Student: How does a binder grip a site that mixes greasy leucines, exposed backbone and acidic side chains?

Tutor: It has to cover nonpolar surface while giving buried polar groups partners to replace water. Here a 67-residue minibinder faces such a site on a Gluconacetobacter nucleoside deaminase. All structures and binding effects are computed predictions, not laboratory measurements.

Student: The target sequence is: MHDAPFPQNATPMDLDMLRQAIALSAEARAAGRHPFAALVADADGRVVSQAINNSMPPEGDPTQHAELQAVAEAARILPPETLADCTLYTSAEPCCMCAGAVYWTNIRRVVYGLSEHALLGLTGAHPENPTFSLPCREVFARGQHMVTVLGPLLEDEAAGPHLGFWCDATPAG

The starting binder is: QRNYVPPGFPDARSFFREVAEGSVKYNPGISREEFLKKMRNVMKQEGYSEELFQKYLPMYIKVYDAQ

Co-folded model of the target and the binder:
């Protein structure tokens, strides 16, 4: 866990919201989807939007990551000035696509659970989850405004919905 | 050949060691064969050669045996 600040400055509300995102990722798995979920909350802790992964055809498409869907929905509801005070809480570290979506929606804060390198080790480069090795922090570092990133946080809890999900030869069930 | 090492890791070996440690931690009961298959696939996806995988193989076995 060399690439993230330790859980400094995470508030009890941050941990509460992140646990809600993790619980949603378990619901995603129960619905037969990849176990990823995200929510956007305003400065008062009100959930503005939430989403679970919908990346598999025919119901979804590969761009319908939980983070992208959640920030897109929030951007349809709130103006950019209000989005700047919102936080994205996500069960897993955003990929570079979702980092771009956070940046363009003007959301200035991201809190994530499971790191991308832990996910990579867990999935073993599963073909349904071909991860990038381009951390969201590097994406945000190229922007014209700052995005604060907290994570990994609650990583063991965040990993829970993934246990046994990414089996290749014989699904555990 | 990509040879990318994410920020926060001093070199590729330390990055793949941490990936391997996470793999055994979050796949309880994984066989050695399946674990090594996962690590080979991870390195291939990241653009690293089979020769480097073979060089890292003793490290992967040590990670697996330490659990």
């Amino acid at each position: 866990m060399h690439d993230a600040p330790f859980p400094q400055n995470a508030t009890p509300m941050d941990l509460d919201m992140l646990r809600q995102a993790i619980a949603l990722s378990a619901e995603a798995r129960a619905a037969g989807r990849h176990p990823f979920a995200a929510l956007v909350a305003d400065a008062d802790g009100r959930v503005v939007s939430q989403a679970i992964n919908n990346s598999m055809p025919p119901e979804g498409d590969p761009t319908q990551h939980a983070e992208l869907q959640a920030v897109a929905e929030a951007a349809r509801i709130l103006p950019p000035e209000t989005l700047a005070d919102c936080t994205l809480y996500t069960s897993a570290e955003p990929c570079c696509m979702c980092a771009g979506a956070v940046y363009w929606t003007n959301i200035r804060r991201v809190v994530y659970g499971l790191s991308e390198h832990a996910l990579l080790g867990l999935t073993g480069a599963h073909p349904e989850n071909p991860t990038f090795s381009l951390p969201c922090r590097e994406v945000f570092a190229r922007g014209q405004h700052m995005v604060t990133v907290l994570g990994p946080l609650l990583e063991d809890e965040a990993a829970g919905p993934h246990l046994g999900f990414w089996c290749d030869a014989t699904p555990a069930g | 050949q990509r040879n990318y090492v994410p920020p926060g890791f001093p070199d590729a070996r330390s990055f793949f060691r941490e990936v391997a440690e996470g793999s055994v931690k979050y796949n309880p009961g994984i066989s050695r064969e399946e674990f090594l298959k996962k690590m080979r696939n991870v390195m291939k996806q990241e653009g690293y050669s089979e020769e480097l995988f073979q060089k890292y193989l003793p490290m992967y076995i040590k990670v697996y045996d330490a659990q």

What is the verdict on Gly22Lys: tighter, looser or the same?

Tutor: Tighter, by prediction, so it becomes the current lead. Gly22, in the binder's first helix, has no steady contact. Lysine lies against target His117 and Ala118 and forms a salt bridge with Glu155, which likely explains the gain.

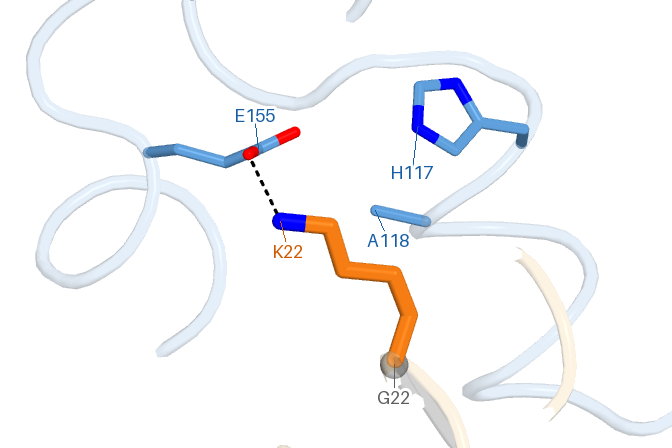
Gly22Lys, with the old residue gray, the new orange, and target His117, Ala118 and Glu155 blue. Only one of the repeated predictions is pictured each time, with dashes for its possible hydrogen bonds; only those that persist from model to model count as bonds in the text.

Student: Would Tyr4His with Phe9Leu make a stronger or weaker candidate?

Tutor: Weaker, the prediction suggests, so the lead stands. In the binder's opening loop, Tyr4 touches target Ser133 and hydrogen-bonds to Glu138; histidine does neither. Leu9 still meets target His117, though with a smaller side chain. Either edit could be responsible.

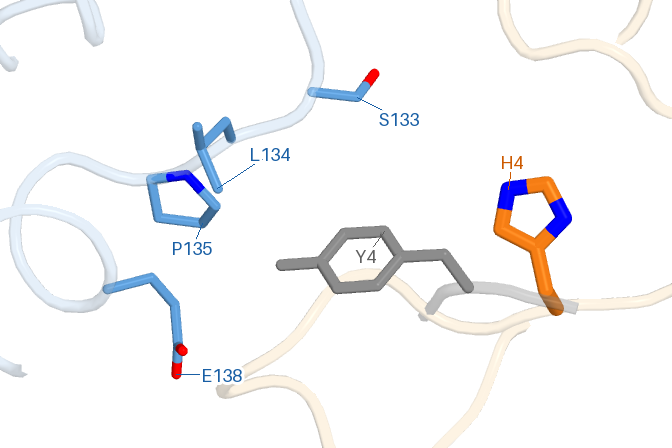
Tyr4His near target Ser133, Pro135 and Glu138.

Student: How do Phe9Ile, Glu18His and Asn41Ile rate: better, worse or equivalent?

Tutor: A far worse predicted binder, and not kept. Binder Phe9 and Glu18 both rest against target His117 in the lead, while Asn41 grazes Gly124 and Ala125. The variant cannot be placed reliably, so contacts cannot identify the cause.

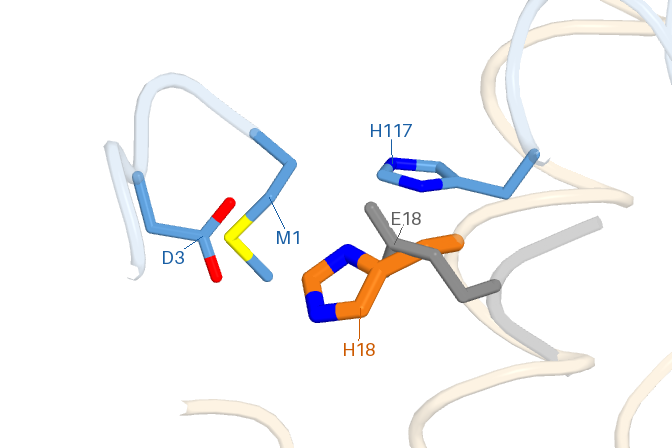
Glu18His near target Met1, Asp3 and His117.

Student: After Phe9Tyr, Lys38Arg and Glu46Leu, does the binder attach better?

Tutor: No, about as before in the model, and the lead stays. Tyr9 adds hydrogen bonds to target His117 and the backbone of Met1 and His2. In the binder's second helix, Arg38 still touches target Gly124, while Leu46 keeps Leu120 but loses the bond to Ser133. Gains and losses may cancel.

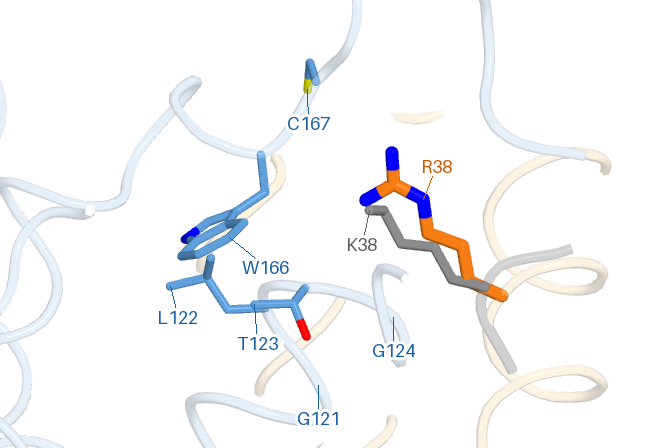
Lys38Arg near target Gly121, Gly124 and Trp166.

Student: Is Pro7Tyr with Ser23Ala and Asn27Phe an upgrade?

Tutor: No, a large predicted downgrade, so it is dropped. Binder residue 7 trades target Pro135 and Glu138 for Arg137. Ser23 and Asn27 hydrogen-bond to the target backbone at Gly121 and Leu122; their nonpolar replacements merely touch those residues, possibly leaving backbone groups without partners.

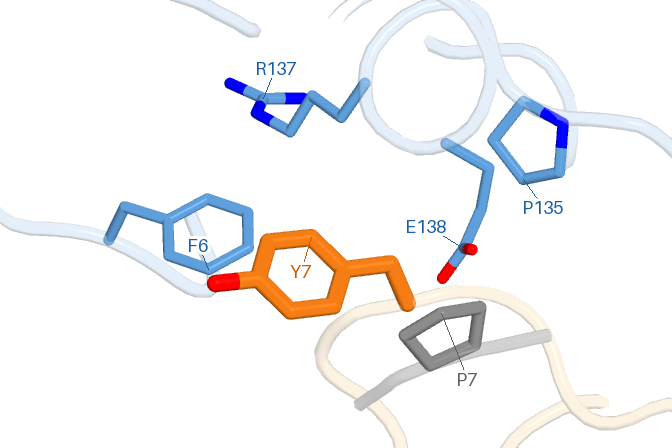
Pro7Tyr near target Pro135, Arg137 and Glu138.

Student: Glu21Lys with Glu46Lys: tighter, looser or the same?

Tutor: Tighter, as computed, and both edits join the current lead. Lys46 keeps glutamate's contact with target Leu120 and bond to Ser133, and adds hydrogen bonds to Thr131's side chain and backbone. That plausibly helps. Binder residue 21 has no steady contact either way, but its charge reversal might suit this acidic site.

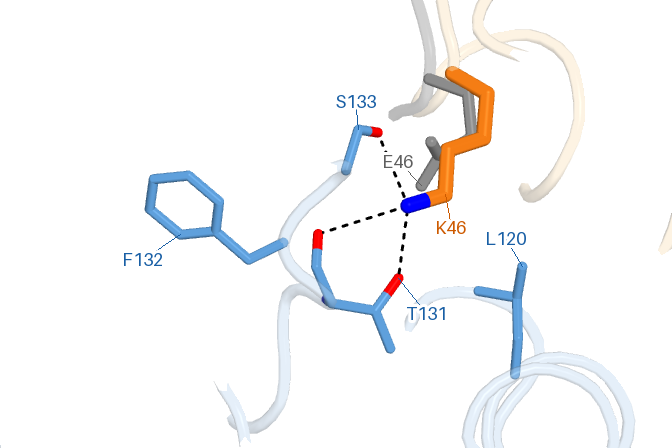
Glu46Lys near target Leu120, Thr131 and Ser133.

Student: Is the variant with Lys38Arg and Asn41Gln stronger or weaker?

Tutor: Weaker, by prediction, leaving the lead unchanged. There, binder Asn41 hydrogen-bonds to the target backbone at Gly124 and Ala125. Glutamine, one carbon longer, loses those bonds, suggesting that reach matters. Arg38 also slips off target Gly124, so the blame may be shared.

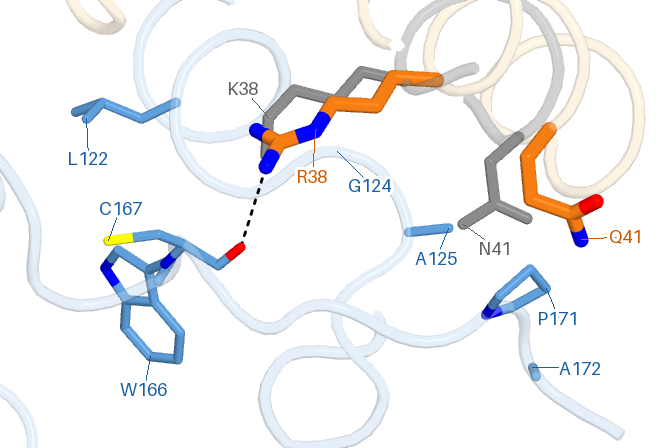
Lys38Arg and Asn41Gln near target Gly124, Ala125 and Pro171.

Student: Evaluate Tyr26Asn, Lys38Ser and Gln45Leu together.

Tutor: A far worse binder in the model, and discarded. In the lead, Tyr26 nestles against target Leu122, Ala159 and Leu163 and hydrogen-bonds to Asp156, while Lys38 and Gln45 touch target Gly124 and Ala125. Losing the ring could be costly, but no dependable complex emerges to show it.

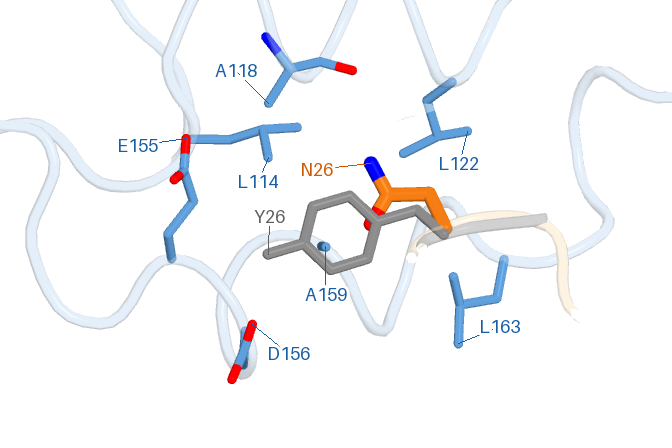
Tyr26Asn overlaid on the earlier pose, near target Leu122, Asp156, Ala159 and Leu163.

Student: Does it attach better with Lys25Glu, Tyr26Glu and Lys44Met?

Tutor: No, it is expected to attach far less well, so the lead holds. Binder Lys25 and Tyr26 both engage target Asp156, the lysine through a salt bridge, whereas Lys44 only brushes Gly173. Glutamates would probably repel that aspartate, though the variant's placement is uncertain.

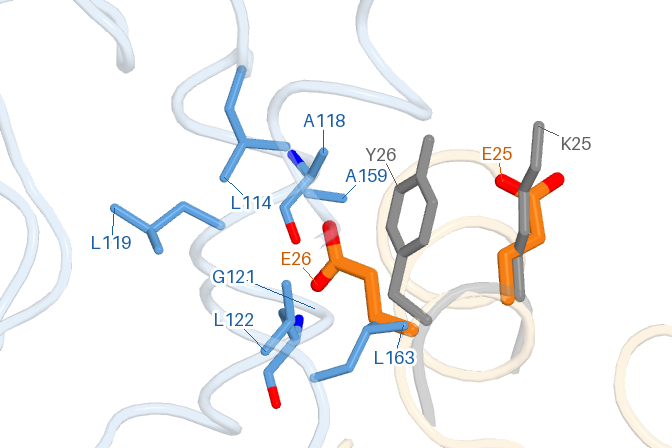
Tyr26Glu and Lys25Glu overlaid on the earlier pose, near target Leu122, Ala159 and Leu163.

Student: Is Glu18Asp with Lys22Leu an upgrade?

Tutor: No, a predicted downgrade, and not adopted. Binder Glu18 sits near the like-charged target Asp3, whereas Asp18 hydrogen-bonds to His117. Leu22 touches target His117 and Ala118 but cannot keep the salt bridge to Glu155, a loss that may outweigh the new bond.

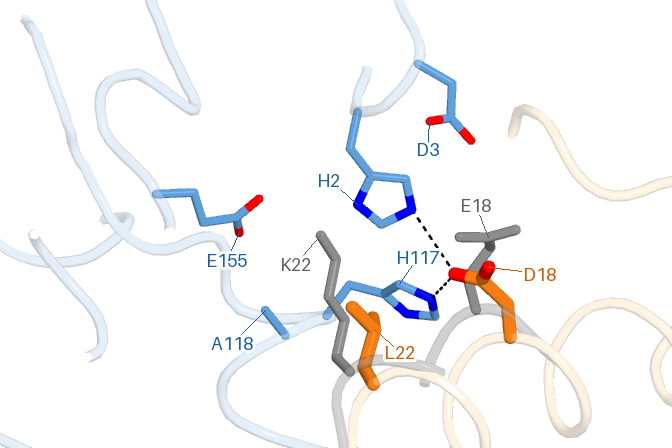
Lys22Leu and Glu18Asp near target His117, Ala118 and Glu155.

Student: What is the verdict on Gly8Leu with Lys25Leu?

Tutor: Much looser, as modelled, so neither is kept. Leu25 gives up the salt bridge and hardly reaches target Asp156, again suggesting that charge pairing matters. Binder residue 8 has little contact before or after, though replacing glycine could strain its loop.

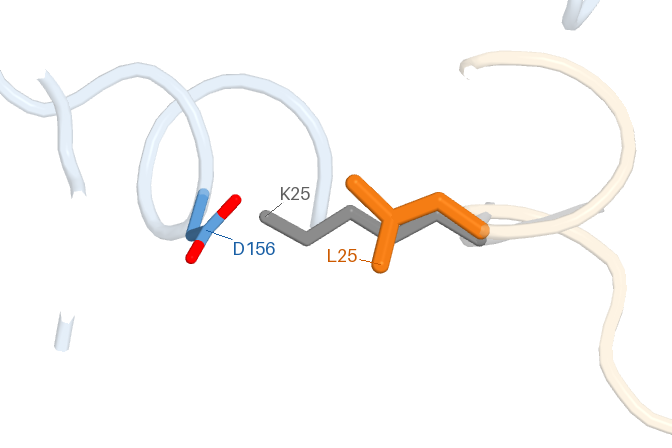
Lys25Leu near target Asp156.

Student: Would Tyr4Phe, Lys38Phe and Lys46Glu strengthen or weaken the candidate?

Tutor: They are predicted to weaken it greatly, and the lead stays. Phe4 lacks the hydroxyl that bonds to target Glu138, and Glu46 loses lysine's bonds to Thr131 and Ser133. Phe38 spreads from target Gly124 onto Gly121 and Thr123, apparently without making up the difference.

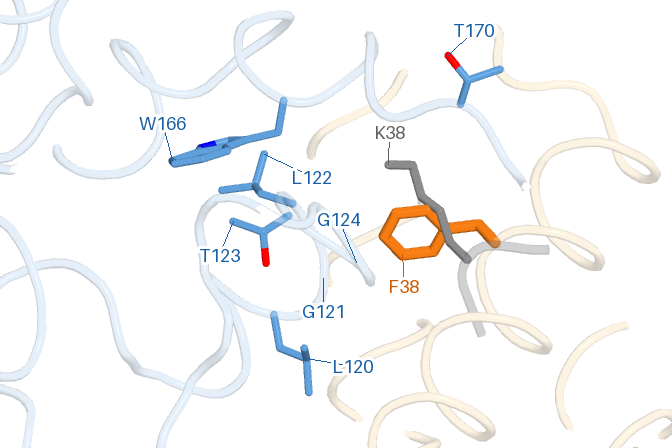
Lys38Phe near target Gly121, Thr123 and Gly124.

Student: Tyr4Asn, Pro7Ser and Lys38Arg: better, worse or equivalent?

Tutor: A better predicted binder, and now the current lead. Asn4 abandons tyrosine's contacts, but Ser7 hydrogen-bonds to target Glu138 through both side chain and backbone, where proline only touches it. Binder Pro6 takes over target Ser133 and Pro135, and Arg38 stays on Gly124. The loop seems to find another grip, though no edit is isolated.

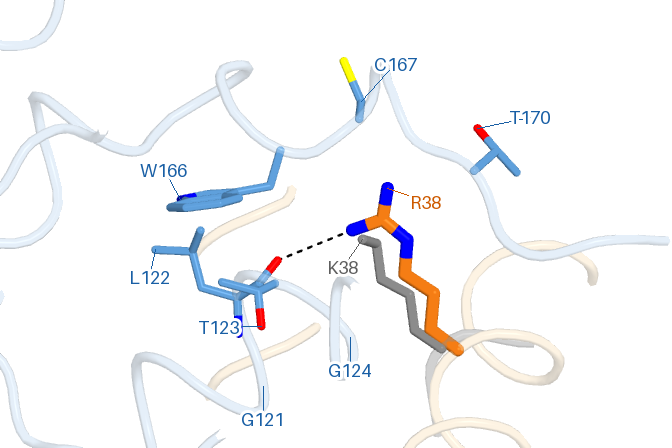
Lys38Arg near target Thr123, Gly124 and Trp166.

Student: After Pro6Ala, Gly8Lys and Lys22Ala, does it attach better?

Tutor: No, far less well by prediction, so these are set aside. They remove the proline resting on target Ser133 and Pro135 and the lysine paired with Glu155; binder Gly8 has no steady contact. Both losses could matter, but the variant has no trustworthy pose.

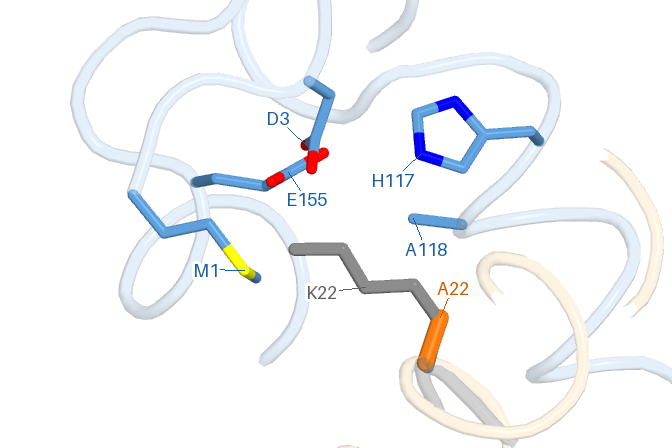
Lys22Ala overlaid on the earlier pose, near target His117, Ala118 and Glu155.

Student: Is Phe9Leu with Lys37Gly an upgrade?

Tutor: No, a steep computed downgrade, and the lead stands. Binder residue 9 leaves target His117, the pose shifts, Pro6 loses its contacts and Ser7 its backbone bond. The aromatic ring may brace this loop. Lys37 only skims target Gly173, but glycine there could destabilize the binder's second helix.

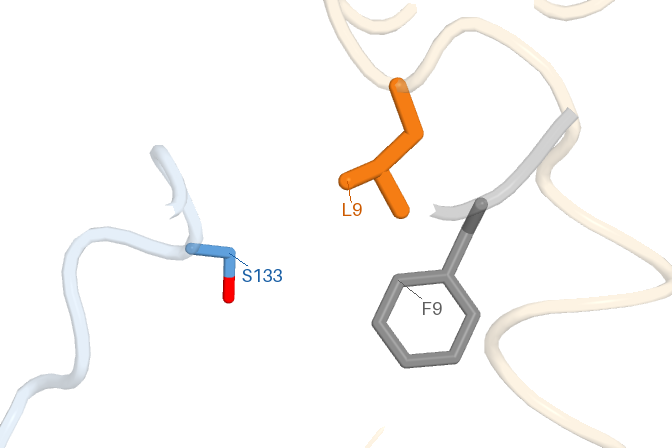
Phe9Leu near target Ser133, with the old binder overlaid on the new pose.

Student: Asn41Ala: tighter, looser or the same?

Tutor: Looser, the model says, so asparagine stays. Alanine's side chain cannot hydrogen-bond to the target backbone at Gly124 and Ala125, and binder Asn27 also loses its bond to Leu122. This lone edit supports the inference that asparagine's amide is useful here.

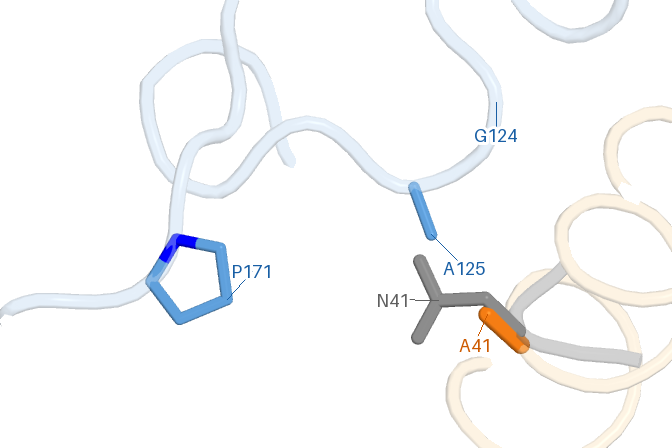
Asn41Ala near target Gly124, Ala125 and Pro171.

Student: Which design comes out best overall?

Tutor: The one carrying Tyr4Asn, Pro7Ser, Glu21Lys, Gly22Lys, Lys38Arg and Glu46Lys. It is predicted to bind far better than the start, with a confidently modelled interface.

Its sequence is: QRNNVPSGFPDARSFFREVAKKSVKYNPGISREEFLKRMRNVMKQKGYSEELFQKYLPMYIKVYDAQ

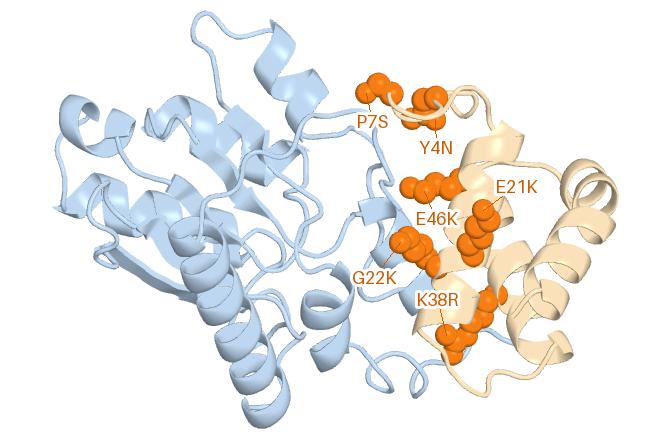
The final complex, with the target pale blue, the binder pale orange and side chains that differ from the start as orange spheres.

Student: What does this target want from a binder?

Tutor: The predictions favor lysines at binder positions 22 and 25, facing target Glu155 and Asp156, and a tyrosine at 26 that covers Leu122, Ala159 and Leu163 while bonding to Asp156. Binder Phe15, Val19 and Val42 supply nonpolar cover for target Leu120.

They also favor short polar side chains, Ser23, Asn27 and Asn41, along the target backbone from Gly121 to Ala125, and Lys46 reaching target Thr131 and Ser133. The binder's loop does best with Pro6 on target Pro135, a donor such as Ser7 for Glu138, and an aromatic residue at 9 against His117.

Only positions 22 and 41 are isolated by single edits, so the rest is less certain. The predictions argue against acids facing target Asp156, removing the salt bridges, and nonpolar replacements for the side chains that bond to the target's backbone.